Client: How does a nanobody grip a surface where acidic and basic side chains are mixed with small hydrophobic patches, mostly on strands? That is the problem at this site on bacterial large ribosomal subunit protein bL21.

The target sequence: MYAVIETGGKQYKATVGATIDVEKLDAEVGQAIELDRVLMVAEEGRVRVGRPILDNATVSATVVEHGRRRKVIVFKYRAKQRYRRKAGHRQWYTRLRIDAIKG

The starting nanobody: QVQLQESGGGLVQPGGSLRLSCAASGFTISTGLMYWVRQAPEKGLEWVSTISSKDGTIYYKESVKGRFTVSRDNAKNTLYLQMNSLKPEDAAQYYCATLLVSSGIGYERYRGQGTQVTVSS

Consultant: Polar groups that lose their water need new partners, so a binder has to match charge and hydrogen bonding as well as shape. All structures and binding effects here are computed predictions rather than measurements. Each variant is compared with the reference, the best design so far. Numbering runs sequentially along each chain, with no antibody scheme.

Client: What does I105Y + G106D do in the binder's CDR3?

Consultant: Predicted binding is reduced. The pair puts an aromatic ring and a negative charge side by side in the loop. Neither the start nor this variant is placed reliably on the target, so no particular contact can be blamed.

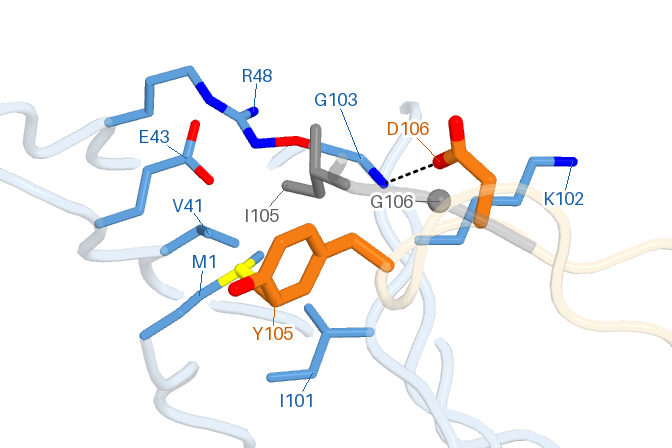
Binder mutations I105Y + G106D with target Met1, Glu43 and Ile101 to Gly103, showing old side chains in gray, new ones in orange and target residues in blue. The close-ups each come from a single predicted structure, whose polar contacts are dashed; a bond that most other predictions lack is treated as absent in the text.

Client: And G106D alone?

Consultant: Predicted binding is essentially unchanged, and the start remains the reference. Binder Asp106 only grazes target Ile101, Lys102 and Gly103. The comparison suggests that the tyrosine is the costly part of the previous pair.

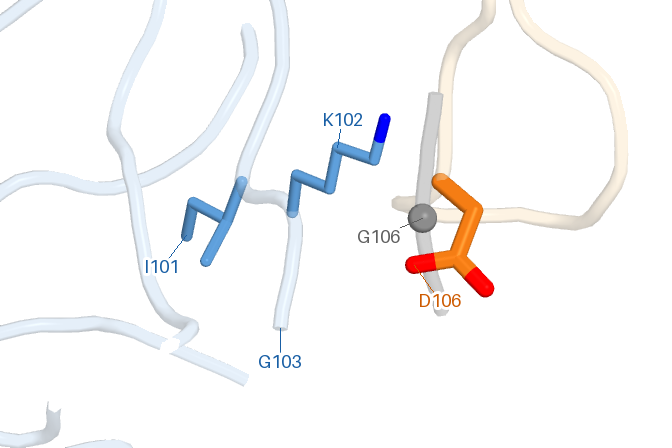
Binder mutation G106D with target Ile101, Lys102 and Gly103.

Client: What about S52K + I105Y?

Consultant: It ranks worse. The tyrosine now comes with a long, positive lysine in CDR2, and the binding geometry is too uncertain to separate their effects.

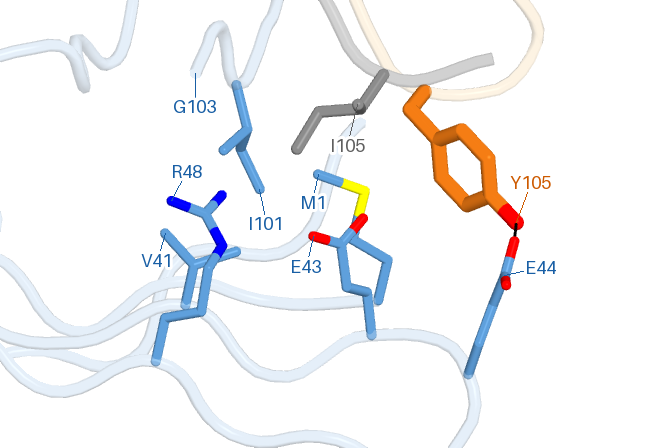
Binder mutation I105Y with target residues including Met1, Val41, Glu43 and Glu44.

Client: How does E108W fare?

Consultant: Computed binding goes down. CDR3 exchanges a carboxylate for a bulky indole. Either the lost charge or the added bulk could matter, but there are no dependable contacts to decide between them.

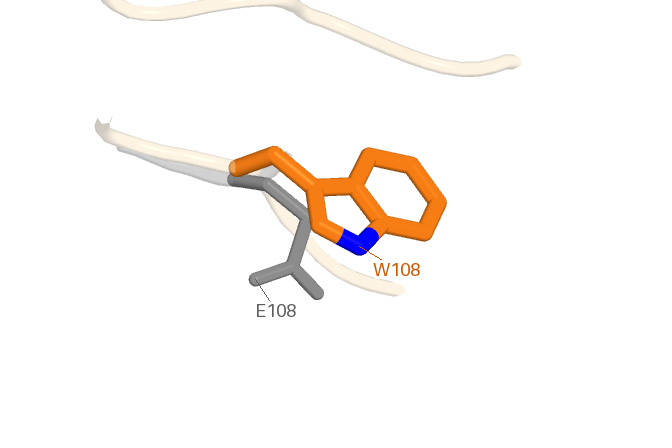
Binder mutation E108W, with the old binder laid onto the new pose and no target residue close enough to draw.

Client: Suppose CDR3 takes V101K + G106S.

Consultant: That is a poorer predicted binder. A hydrophobic valine becomes charged and a flexible glycine gains a small polar side chain, while the nanobody still finds no well-defined position.

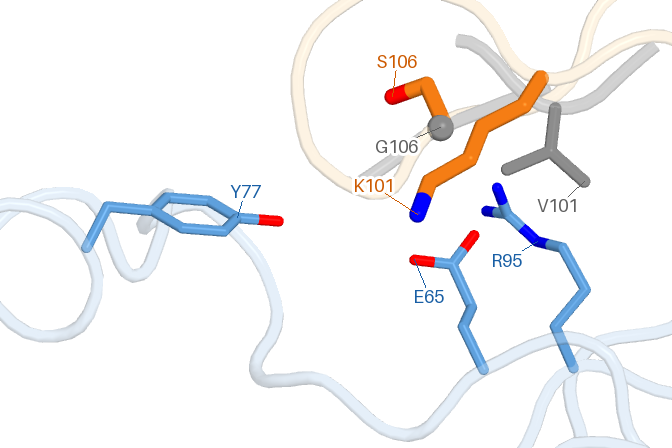
Binder mutations V101K + G106S with target Glu65, Tyr77 and Arg95, the old binder superposed on the new pose.

Client: What happens with T50I + S52G in CDR2?

Consultant: Predicted binding is reduced. Both mutations remove a hydroxyl and its capacity for hydrogen bonding, although the uncertain complex cannot show whether that is the cause.

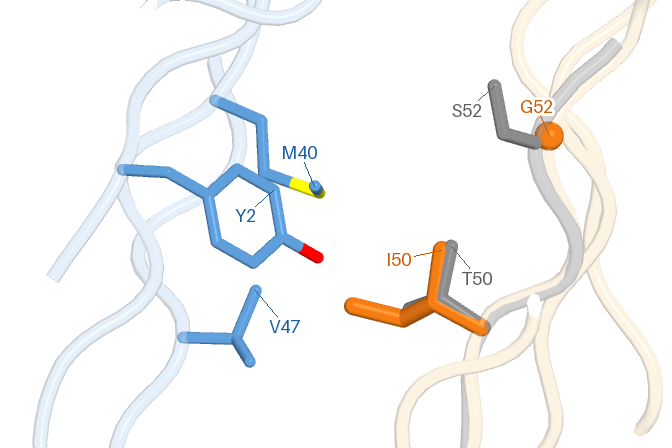
Binder mutations T50I + S52G with target Tyr2, Met40 and Val47, the old binder laid onto the new pose.

Client: And T50Y + I105Y?

Consultant: This ranks worse too. Tyrosines are common in antibody interfaces, yet adding one each to CDR2 and CDR3 produces no convincing fit here.

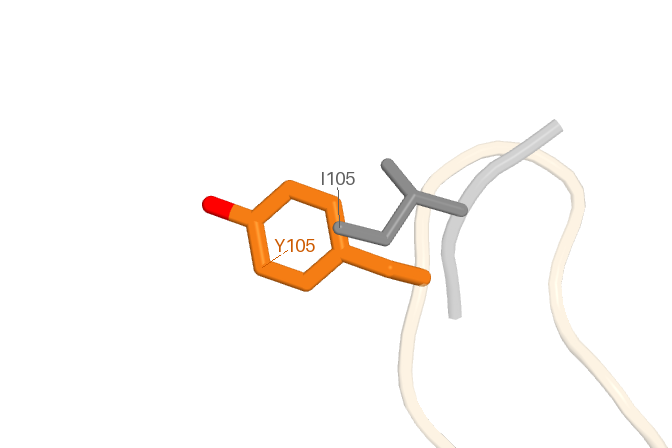
Binder mutation I105Y, with the old binder superposed on the new pose and no target residue within drawing range.

Client: What does K54D + I105Y + G106D give?

Consultant: Computed binding goes down, again without a trustworthy placement. Reversing a CDR2 charge does not rescue the CDR3 pair. Each variant carrying I105Y has ranked worse, which casts suspicion on that mutation, though it never appears alone.

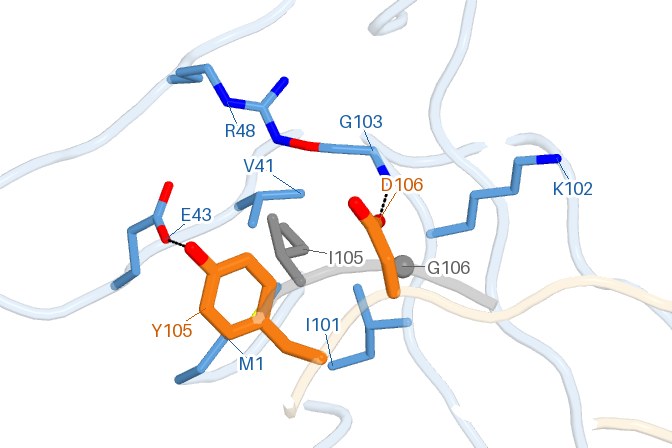
Binder mutations I105Y + G106D with target residues including Met1, Glu43, Arg48 and Lys102.

Client: How about Y107A + E108K?

Consultant: It is a poorer predicted binder. CDR3 loses an aromatic ring and the neighbouring charge flips from negative to positive. With the complex unresolved, either could be responsible.

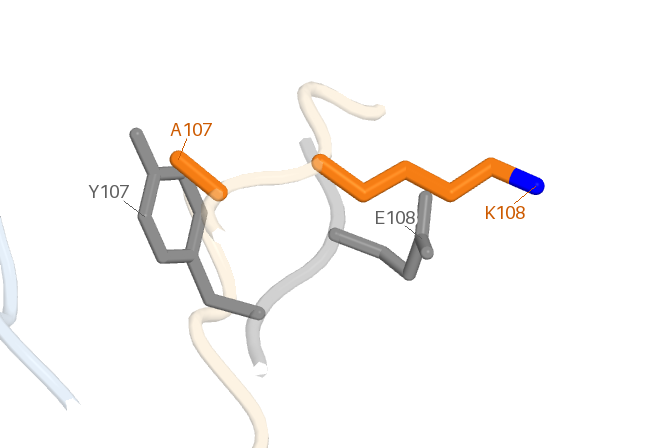
Binder mutations Y107A + E108K, with the old binder laid onto the new pose and no target residue near enough to show.

Client: And V101N + Y107F?

Consultant: Predicted binding is reduced. The ring at binder position 107 stays but loses its hydroxyl, while position 101 turns polar. No reliable contacts explain the result.

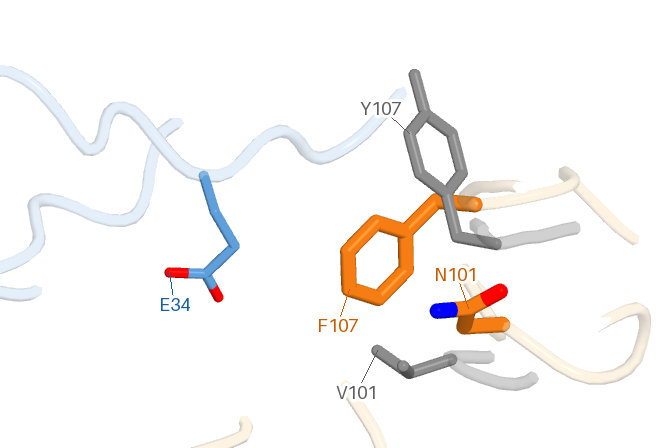
Binder mutations V101N + Y107F with target Glu34, the old binder superposed on the new pose.

Client: What comes of K54E + I105R?

Consultant: It ranks worse. A CDR2 lysine becomes acidic and a hydrophobic CDR3 residue becomes basic. As with the tyrosine variants, binder position 105 may prefer isoleucine, but the paired mutation and doubtful geometry keep that tentative.

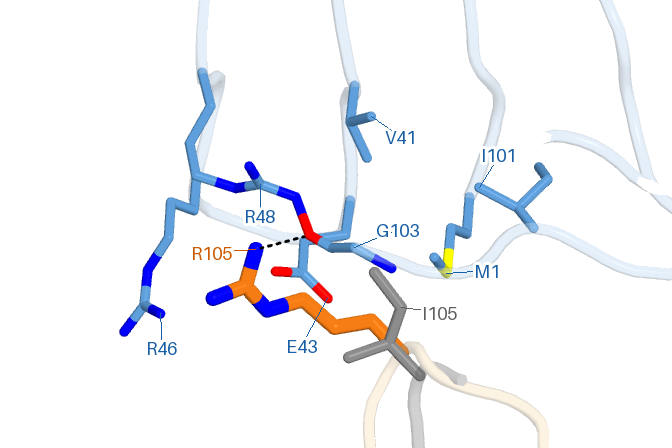
Binder mutation I105R with target residues including Met1, Glu43, Arg46 and Arg48.

Client: What does Y59L do?

Consultant: Computed binding goes down. Leucine keeps hydrophobic character at this CDR2 position but lacks the flat ring and hydroxyl. One of those probably matters, although neither model is firm enough to show how.

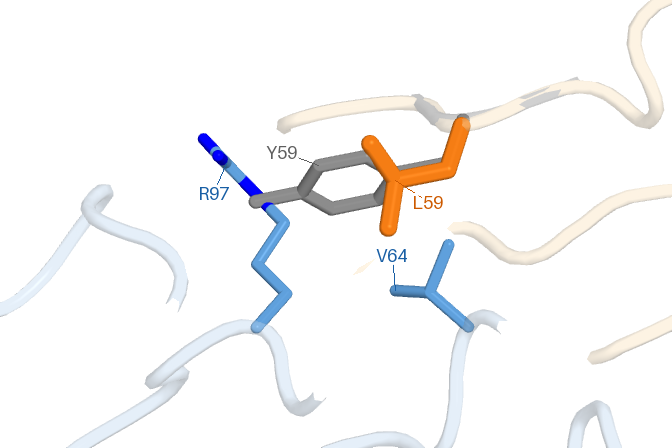
Binder mutation Y59L with target Val64 and Arg97, the old binder laid onto the new pose.

Client: How about D55E + G104P?

Consultant: Predicted binding is greatly improved, and this variant becomes the reference. The nanobody now has a defined position on the target. Yet Glu55 in CDR2 makes no consistent contact, and Pro104 in CDR3 only brushes target Met1, so their contacts do not explain the gain. Proline restricts a backbone that glycine leaves flexible, and may hold CDR3 in a suitable shape. Glutamate also reaches farther than aspartate, and neither mutation can take the credit alone.

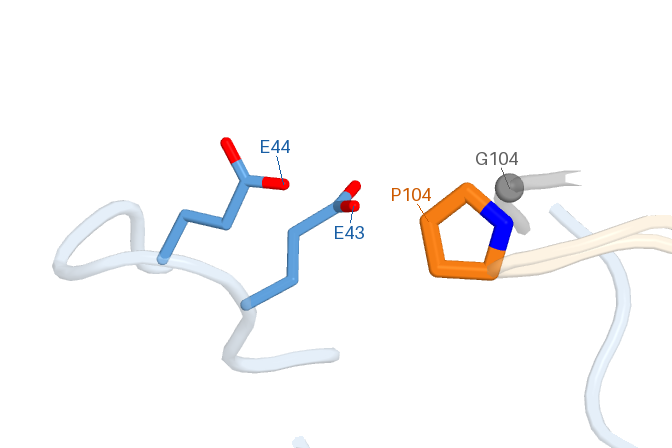
Binder mutation G104P with target Glu43 and Glu44.

Client: What does S52R do on that background?

Consultant: Predicted binding is about unchanged, so the mutation is not kept. Binder Ser52 has no stable partner, whereas Arg52 forms a salt bridge with target Asp99. It also lies near the positive target Arg97, and binder Tyr107 loses its packing against target Thr58. Those costs may cancel the new attraction.

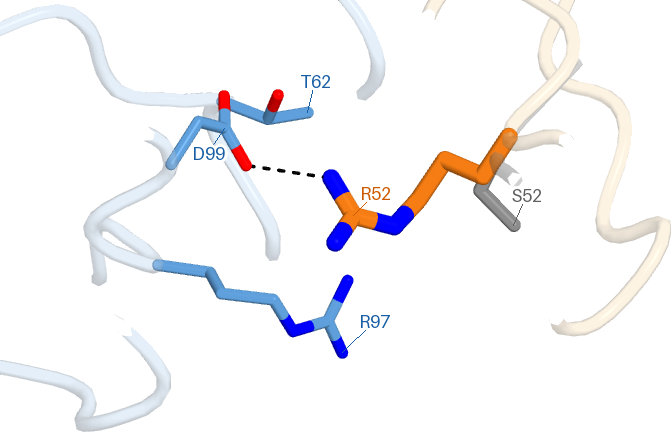
Binder mutation S52R with target Thr62, Arg97 and Asp99.

Client: And L33V + Y107N?

Consultant: The modelled interface deteriorates sharply, and the nanobody no longer has a reliable placement. In the reference, Leu33 in CDR1 only skims target Ala32, Thr62 and Asp99. Binder Tyr107 does much more: it hydrogen-bonds to target Glu34 and Thr58 and lies against Thr58, Ser60, Ala100, Ile101 and Lys102. Asparagine is too small to cover that surface, making the lost ring the likelier cause, though L33V may contribute.

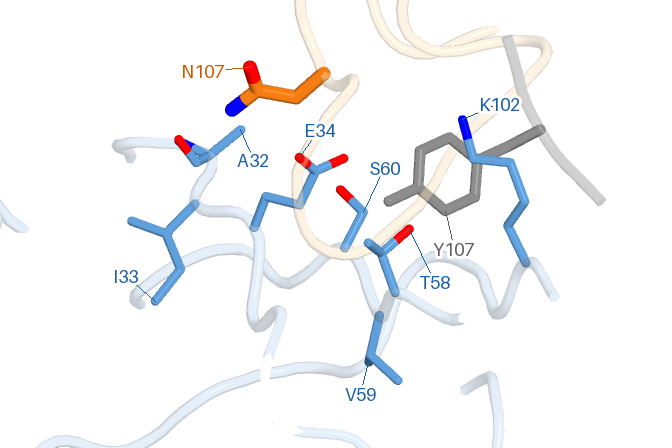
Binder mutation Y107N with target residues including Glu34, Thr58, Ser60 and Lys102, the variant laid onto the earlier design's pose.

Client: What does G106D do in the present reference?

Consultant: Computed binding goes up, and the mutation is carried forward. Binder Asp106 keeps the backbone-to-backbone hydrogen bond that glycine makes with target Ile101. The gains are among its neighbours: binder Ile105 pairs its backbone with that of target Gly103, binder Tyr107 adds a backbone hydrogen bond to target Lys102, and binder Glu108 forms a salt bridge with that lysine. Replacing glycine may steady this stretch. Since the same mutation is neutral in the start, its benefit seems to depend on the D55E + G104P background.

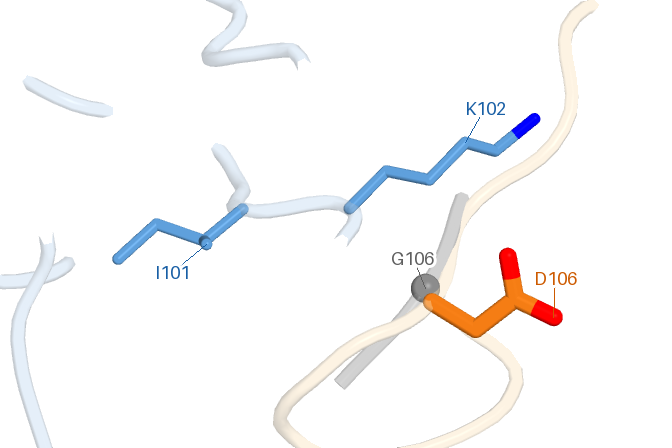
Binder mutation G106D with target Ile101 and Lys102.

Client: What about S52R + S53L + S102L?

Consultant: It is a better predicted binder and becomes the reference. None of the three serines has a lasting target contact, nor does either new leucine, in CDR2 or CDR3. Binder Arg52 again bridges to target Asp99, and now also hydrogen-bonds to target Thr62 and rests against Arg97 despite their like charges. The arginine may be better seated in this background, or the leucines may help indirectly by shaping the loops. Its earlier neutral result cautions against crediting arginine alone.

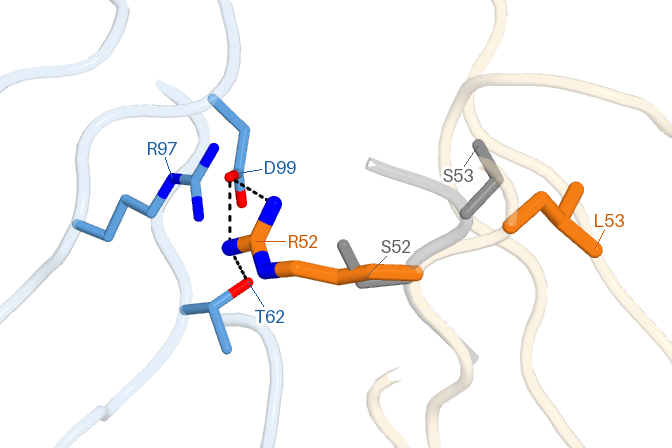
Binder mutations S52R + S53L with target Thr62, Arg97 and Asp99.

Client: How does Y59D fare?

Consultant: It ranks far worse. Binder Tyr59 lies against target Val29 and Gly30, while aspartate retains only the Gly30 contact. Losses also appear elsewhere: binder Arg52 no longer packs against target Arg97, binder Tyr107 loses its backbone hydrogen bond to target Lys102, and binder Arg109 loses its hydrogen bond to target Ser60. Together with Y59L, this suggests that tyrosine supports the wider interface in a way that neither a small acid nor an aliphatic side chain reproduces.

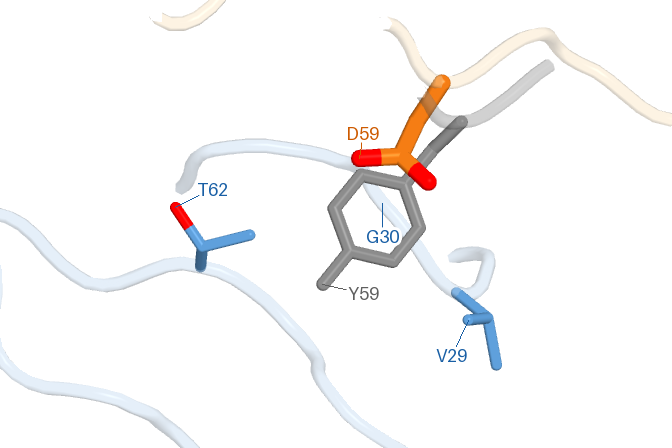
Binder mutation Y59D with target Val29, Gly30 and Thr62.

Client: Which design ranks best overall?

Consultant: The one carrying S52R + S53L + D55E + S102L + G104P + G106D. Its predicted binding is far better than that of the start, and its interface is modelled with confidence.

Its sequence: QVQLQESGGGLVQPGGSLRLSCAASGFTISTGLMYWVRQAPEKGLEWVSTIRLKEGTIYYKESVKGRFTVSRDNAKNTLYLQMNSLKPEDAAQYYCATLLVLSPIDYERYRGQGTQVTVSS

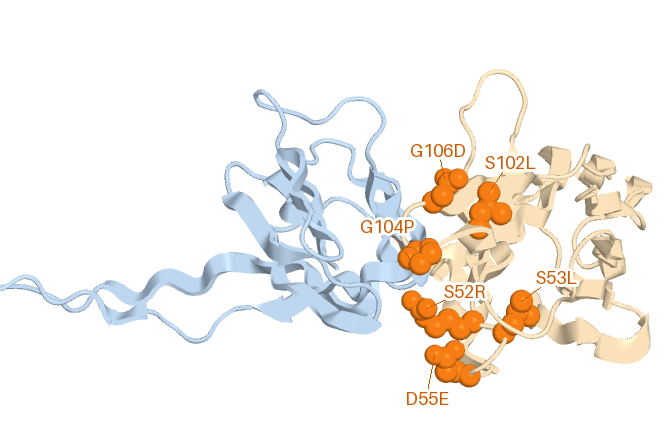
The whole final complex, with the target pale blue, the binder pale orange and side chains that differ from the start as orange spheres.

Client: So what does this target want from a binder?

Consultant: The predictions favor a CDR3 that pairs its backbone with the target's C-terminal stretch, binder Ile105 with target Gly103 and binder Asp106 with target Ile101. Less flexible residues in place of the glycines at binder positions 104 and 106 appear to suit this. The isoleucine packs against target Met1 and Glu43, and a tyrosine at binder position 107 covers the patch around target Thr58, Ser60 and Ala100.

Around that, they favor complementary charges, pairing binder Glu108, Arg109, Arg52, Glu55 and Lys61 with target Lys102, Glu34, Asp99, Arg97 and Glu28, respectively. The target segment from Glu28 to Ala32 takes aromatic packing from binder Tyr35, Trp47 and Tyr59, plus a hydrogen bond from binder Thr50 to its backbone.

They argue against replacing binder Tyr59 or putting tryptophan in place of Glu108 and, from combined mutations only, against disturbing Thr50, Val101, Ile105 or Tyr107. A new salt bridge alone need not improve predicted binding, so each added charge is best judged together with the charges and packing around it.